A tryptophan on a helix of the target draws more binder side chains around it than any other residue in this site. The target is ribonuclease VapC from Actinomycetota, and the binder is a helical minibinder of 75 residues. Every structure and outcome here is a computed prediction, with nothing measured by experiment.

Target sequence: MAGDPAARRAYLDASAAVKLVLVEPESATLRAFLEPMATMSSSELLKAELVRAVRRRAEAVEWSRGRLLDKATELLDVMDLFTLDGAVFSLAGHLDPVSVRALDALHVATALQVAPLRAFVSYDRRQLDAARRAGLSTVSPGAEAA

Starting binder: QSERDDFLFDLGEELTKELFSRMGASKKAREAYKEFMKRSQAASPKGKTMTEEQKEATKVRFQQILEEVIEKAKQ

This is the structural model for those sequences.
């Protein structure tokens, strides 16, 4: 009962994962929240999303690109990244409301397939709304009212 | 990759952490961050290596920029 491994699993979308690569205001609080977690999980979509997000941010400062891309690779290597299969695509296609963006729905559908989760971690309002409607326990460490 | 880039990256991350620790997650903090990065890049020494004198001077200069952007953002 105490120490249930599934109760210590966190799922991160791209908005959360990027804060583990870039130093942002929420990064320290996010790391503290994740520290007791047994695993960090996401979709294989993150392989594309995180790298693209880091590339977008690294363009501002010449010395950062190589190091930030290395950090992104290291993060992806330690996460449990789940493939998109037919069941995940089917579930994502039917999630409400229909206005949920396809990539947001794929993250929610993936998270539902790997549940139970301690937390669905995101900082994107639309992603959070989709996850909450699907019954996932959502958090945004460092961006929440106390 | 280069010794210079590694030094500047590490210094920049430490000072960015300090910036957000002191200013939080506000719009002003994000504006201060953008200004800090812009000025730090403009003030960075050129080349691929750094002498110990250059490293010390850069630490001082980047810290000074940090203080100035925080002060300006409070106005």
């Amino acid at each position: 009962m105490a120490g249930d491994p599934a109760a210590r699993r966190a799922y991160l979308d791209a908005s959360a994962a990027v804060k583990l690569v870039l130093v942002e205001p929420e990064s320290a609080t996010l790391r503290a929240f994740l520290e007791p977690m047994a695993t960090m999980s996401s979709s294989e979509l993150l392989k594309a999303e995180l790298v693209r997000a880091v590339r977008r941010r690294a363009e501002a400062v010449e010395w950062s690109r190589g190091r930030l891309l290395d950090k992104a690779t290291e993060l992806l290597d330690v996460m449990d990244l789940f493939t998109l299969d037919g069941a995940v695509f089917s579930l994502a296609g039917h999630l409400d409301p229909v206005s949920v963006r396809a990539l947001d729905a794929l993250h929610v559908a993936t998270a539902l397939q790997v549940a139970p989760l301690r937390a669905f971690v995101s900082y994107d309002r639309r992603q959070l709304d989709a996850a909450r409607r699907a019954g996932l326990s959502t958090v945004s460490p460092g961006a929440e009212a106390a | 990759q280069s010794e210079r880039d590694d030094f500047l990256f590490d210094l920049g991350e430490e000072l960015t952490k300090e910036l957000f620790s002191r200013m939080g997650a506000s719009k002003k903090a994000r504006e201060a961050y953008k200004e800090f990065m812009k000025r730090s890049q403009a003030a960075s020494p050129k080349g691929k290596t750094m002498t110990e004198e250059q490293k010390e001077a850069t630490k001082v200069r980047f810290q000074q920029i940090l203080e100035e952007v925080i002060e300006k953002a409070k106005q």

At the start, the binder's Asp5, Leu8, Phe9, Ser40, Gln41, Ser44 and Phe62 surround that tryptophan, Trp63. The binder's first helix also forms salt bridges with the target's Glu62, Arg67 and Lys71, and reaches a target loop at Val23, Glu24 and Pro25. Each round mutates the parent, the best binder so far.

Round 1 makes F9W. The binder's Phe9 rests against the target's Trp63, Ser64, Arg67, Leu68 and Lys71. Under this mutation the predicted interface becomes far weaker, and the parent stays. Trp9 cannot be placed reliably, so crowding by the larger ring is only a guess.

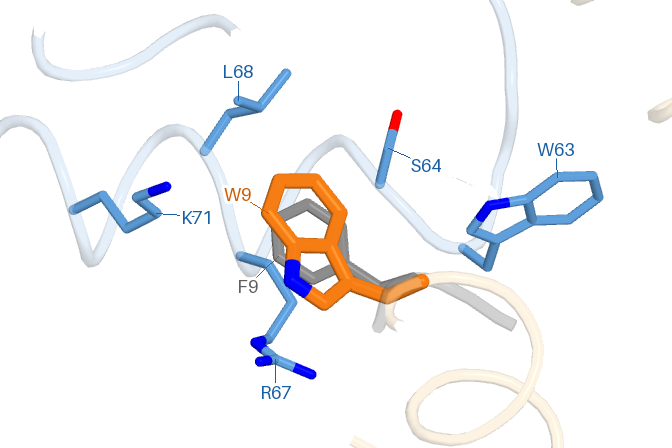
F9W beside Trp63, Arg67, Leu68 and Lys71, with the old side chain gray, the new one orange and target residues blue. Here and below, any dashes link polar atoms that lie close in one sampled model; the discussion ignores those that don't recur across predictions.

Round 2 makes F20W, where Phe20 lies on the target's Val23, Glu24 and Pro25. With it in place, the binder is expected to bind better, and it becomes the parent. Trp20 keeps that packing and hydrogen-bonds to the Val23 backbone. Its indole NH, a donor phenylalanine lacks, probably explains the gain.

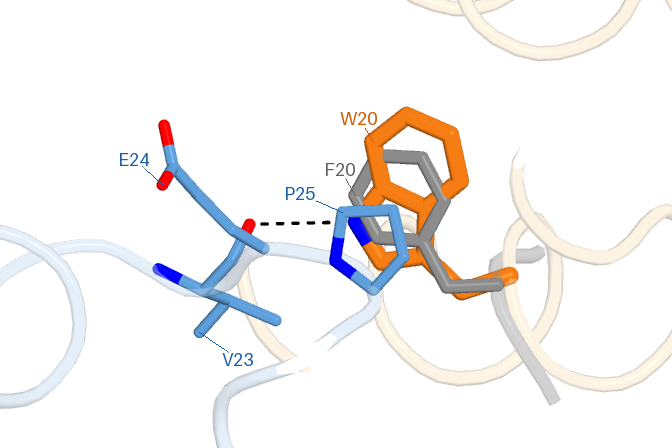
F20W beside the target's Val23, Glu24 and Pro25.

Round 3 makes F9L. In this parent, Phe9 touches the target's Ser64, Arg67, Leu68 and Lys71. The prediction classes the mutant as affinity-reducing, and it is dropped. Leu9 meets Trp63, Ser64 and Arg67 but seems too short to reach Leu68 and Lys71.

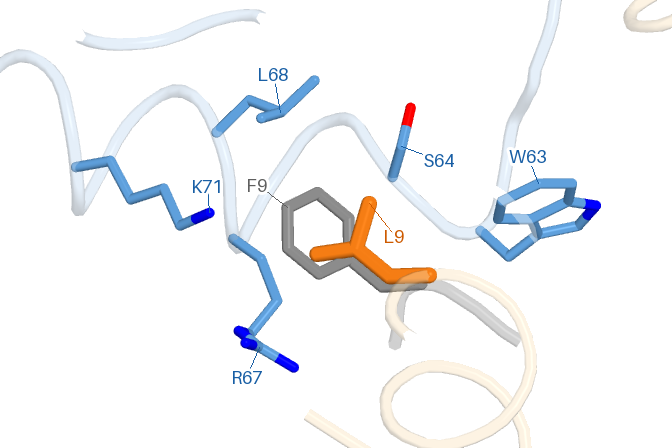
F9L beside the target's Trp63, Ser64, Arg67, Leu68 and Lys71.

Round 4 pairs D10E with T16A. Asp10 forms a salt bridge with the target's Arg67, and Thr16 touches its Val23. With both included, the binder is predicted to underperform the parent, which stays. Ala16 still touches Val23, but Glu10 loses the bridge, and the binder's Gln1 loses hydrogen bonds to the target backbone. Either mutation could be responsible.

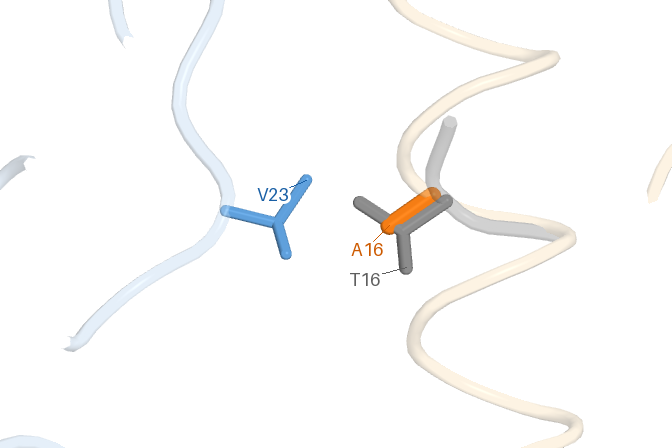
T16A beside the target's Val23.

Round 5 combines Q1S and M37A. Gln1 hydrogen-bonds to the target backbone at Trp63, Gly66 and Arg67, while Met37 lies against the target's Val61. Under these mutations the modelled interface becomes stronger, and both carry forward. Ser1 only grazes Arg67, Ala37 brushes the target's Ala60 and Val61, and the binder's Gln41 gains a hydrogen bond to Glu62. These mostly thinner contacts do not readily explain the gain.

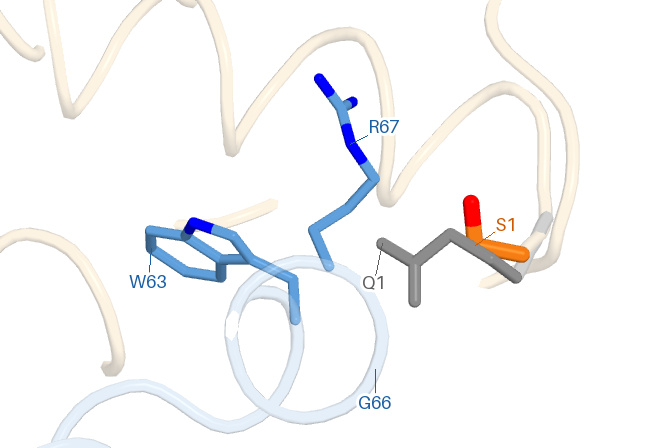
Q1S beside the target's Trp63, Gly66 and Arg67.

Round 6 brings Y33H, A37M and Q63R. The binder's Tyr33 and Gln63 make no lasting target contact, and Ala37 skims Ala60 and Val61. With these mutations in place, the binder is expected to bind better, and it becomes the parent. The restored Met37 packs against the target's Arg57 and Val61, His33 just reaches Arg57, and Arg63 finds no steady partner. Methionine's packing may help, though its share is not isolated.

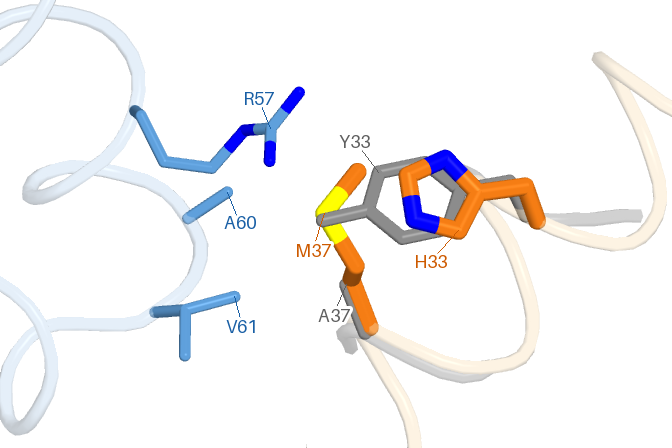
A37M and Y33H beside the target's Arg57, Ala60 and Val61.

Round 7 makes D10A, W20Y and Q41D. Asp10 pairs with the target's Arg67, while Trp20 and Gln41 hydrogen-bond to its backbone at Val23 and Glu62, respectively. The mutant is predicted to be strongly affinity-reducing and is discarded. All those bonds vanish, although Tyr20 still covers the loop and Asp41 finds the target's Val61 and Trp63. The polar losses probably add up.

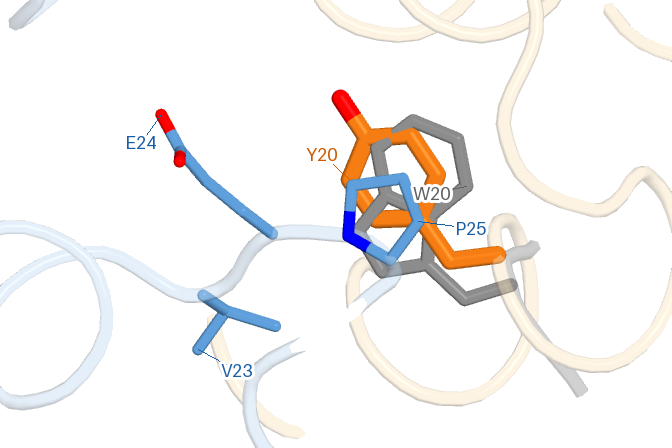
W20Y beside the target's Val23, Glu24 and Pro25.

Round 8 makes S1D, F9I and G24V. Ser1 and Gly24 lightly touch the target's Arg67 and Pro25, respectively, and Phe9 spans Trp63 to Lys71. With these included, the binder is computed to fall far behind the parent, which stays. Ile9 misses Leu68 and Lys71, Asp1 approaches the target's Asp70, and Val24 has no stable contact. Lost packing and charge repulsion may both contribute.

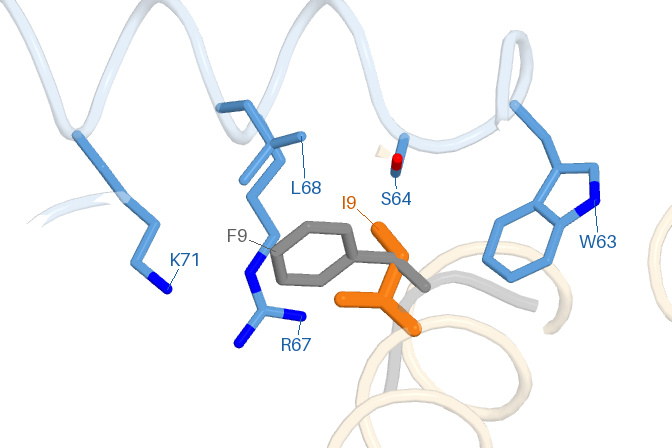
F9I beside the target's Trp63, Arg67, Leu68 and Lys71.

Round 9 combines D10E, T16I and M37L. On the target, Asp10 engages Arg67, Thr16 meets Val23, and Met37 covers Arg57 and Val61. Under these mutations the predicted interface becomes weaker, and none is kept. Glu10 retains the bridge this time and Ile16 stays on Val23, but Leu37 misses Arg57, perhaps because a branched chain reaches less far. The binder's Arg30 also loses its salt bridge to the target's Glu26.

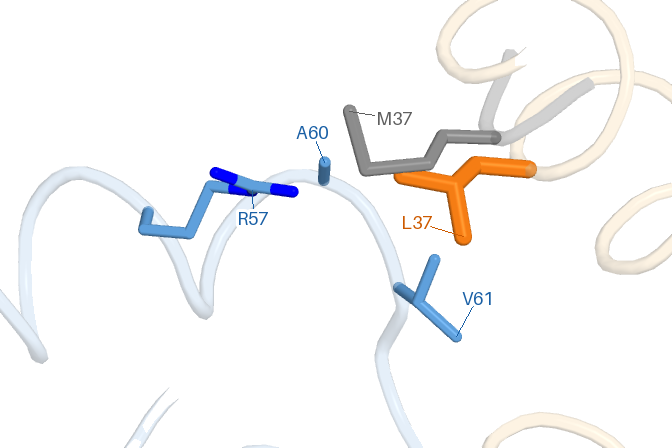
M37L beside the target's Arg57, Ala60 and Val61.

Round 10 pairs F9D with W20S. Phe9 sits on the target's Trp63 helix, and Trp20 on its Val23 loop. With both mutations in place, the binder is expected to bind far worse, so the parent stays. No trustworthy bound arrangement emerges, plausibly because small polar side chains cannot replace the buried surface of the rings.

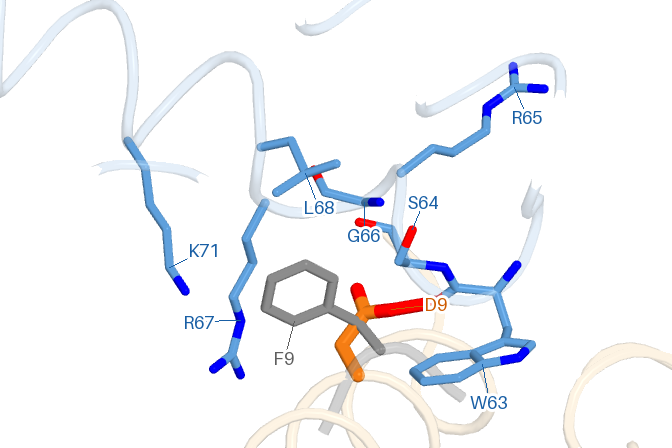
F9D beside the target's Trp63, Ser64, Arg67, Leu68 and Lys71.

Round 11 makes F9Y and W20L, changing the same helix and loop contacts. The predicted class is affinity-reducing, and the parent stays. Tyr9 hydrogen-bonds to the target's Lys71 but leaves Trp63, while Leu20 covers the loop without bonding to its backbone. Either loss could matter.

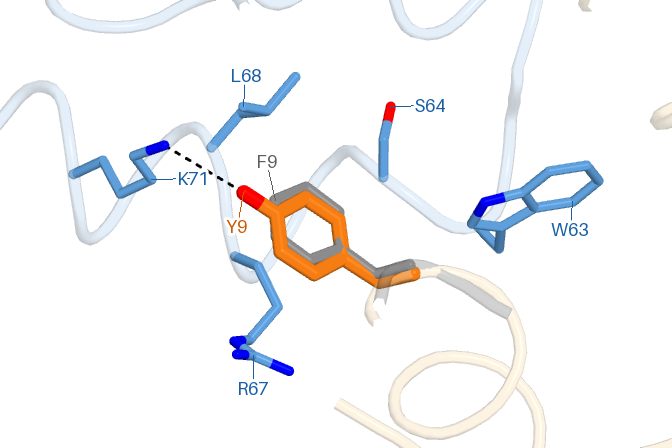
F9Y beside the target's Trp63, Arg67, Leu68 and Lys71.

Round 12 makes W20F, M37A and I70L. Trp20 bonds to the target's Val23, Met37 lies on its Arg57 and Val61, and Ile70 has no regular target partner. With these included, the binder is predicted to trail the parent by a wide margin and is dropped. Phe20 lacks the hydrogen bond and Ala37 scarcely reaches Val61, both likely costs. Leu70 gains no steady contact.

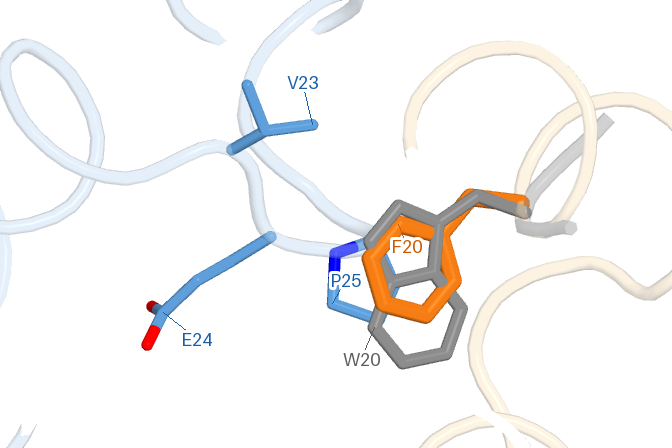
W20F beside the target's Val23, Glu24 and Pro25.

Round 13 makes Q41E. Gln41 leans on the target's Glu62 and hydrogen-bonds to its backbone. Under this mutation the computed interface becomes weaker, and the parent stays. Glu41 keeps the backbone bond and touches Val61, but its negative charge now sits near that of Glu62. Repulsion is the likely cause.

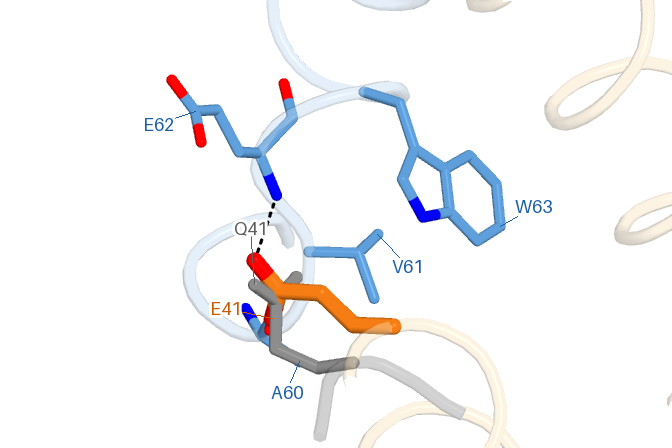
Q41E beside the target's Ala60, Val61, Glu62 and Trp63.

Round 14 pairs W20F with M37A, where Trp20 holds the target's Val23 loop and Met37 its Arg57 and Val61. With these in place, the binder is expected to bind worse and is set aside. Again the backbone bond and most of the packing at position 37 disappear. The drop is smaller than in round 12, suggesting that I70L adds a cost there which target contacts do not explain.

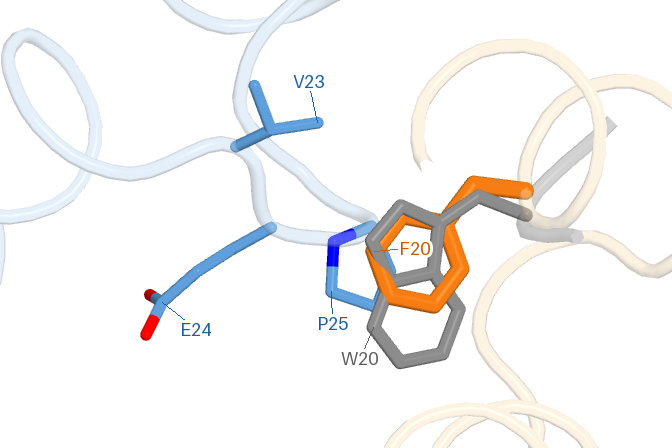
W20F against the target's Val23, Glu24 and Pro25.

Round 15 makes G24P. Gly24, in a binder loop, brushes the target's Pro25. The prediction classes this mutant as affinity-reducing, and the parent stays. Pro24 makes no lasting contact, and the binder's Arg30 and Met37 lose the target's Glu26 and Arg57, respectively. Proline's restricted backbone may shift the helix that follows.

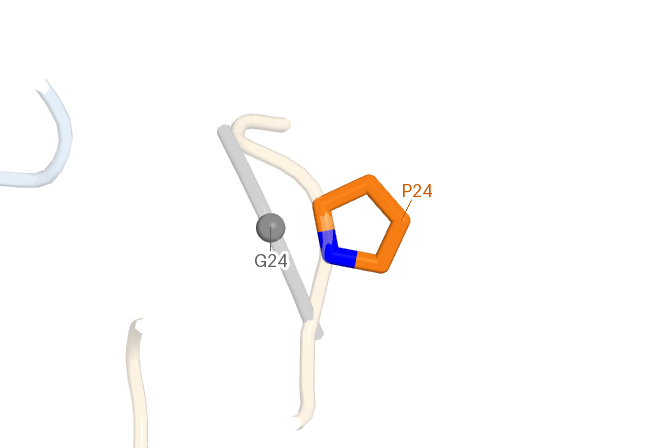
G24P, with no target residue near enough to be drawn.

Round 16 makes F9D, W20F and H33Q. On the target, Phe9 spans Trp63 to Lys71, Trp20 bonds to Val23, and His33 grazes Arg57. With these included, the binder is predicted to fall far short of the parent, which stays. Asp9 forms salt bridges with Arg67 and Lys71 but gives up Trp63, Ser64 and Leu68. The Val23 bond and the Arg57 contacts also go. The new charge pairs apparently cannot repay these combined losses.

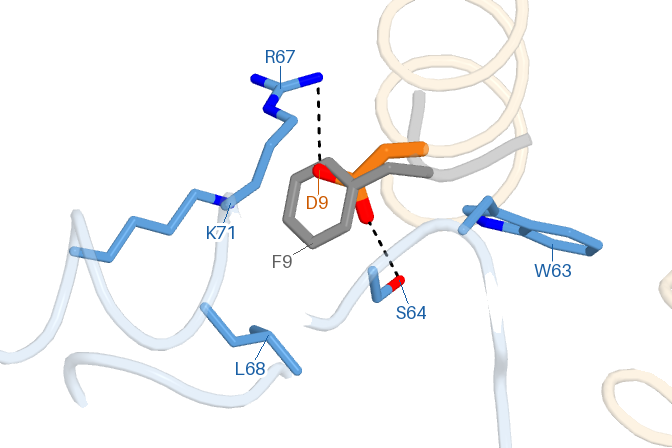
F9D beside the target's Trp63, Arg67, Leu68 and Lys71.

The best design overall comes from round 6 and carries Q1S, F20W, Y33H and Q63R, with Met37 restored. It is predicted to bind far better than the start, and its interface is modelled with confidence.

Final binder: SSERDDFLFDLGEELTKELWSRMGASKKAREAHKEFMKRSQAASPKGKTMTEEQKEATKVRFRQILEEVIEKAKQ

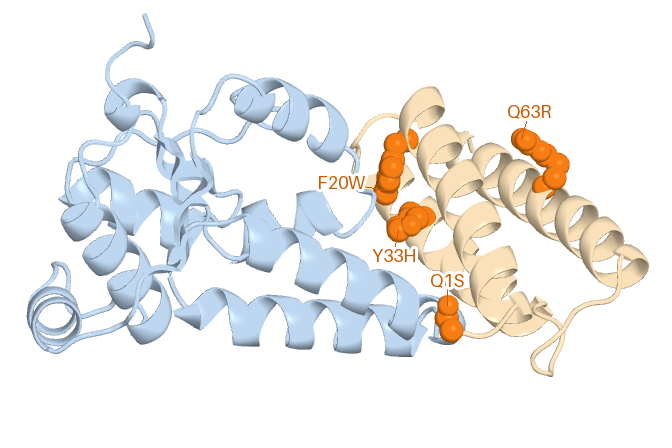
The final complex, with the target pale blue, the binder pale orange and side chains that differ from the start as orange spheres.

The predictions favor a binder with two aromatic anchors. Position 9 prefers phenylalanine, which reaches from the target's Trp63 to Leu68 and Lys71. Position 20 prefers tryptophan, which covers the target loop and donates a hydrogen bond to the Val23 backbone. Position 41 suits a neutral glutamine beside the target's Glu62. Less certainly, since they change only alongside other mutations, Asp10 suits the target's Arg67, and Met37 its Arg57 and Val61.

The predictions disfavor a larger, aliphatic or charged residue at binder position 9, loss of the indole at 20, an acid at 41, and proline in place of Gly24.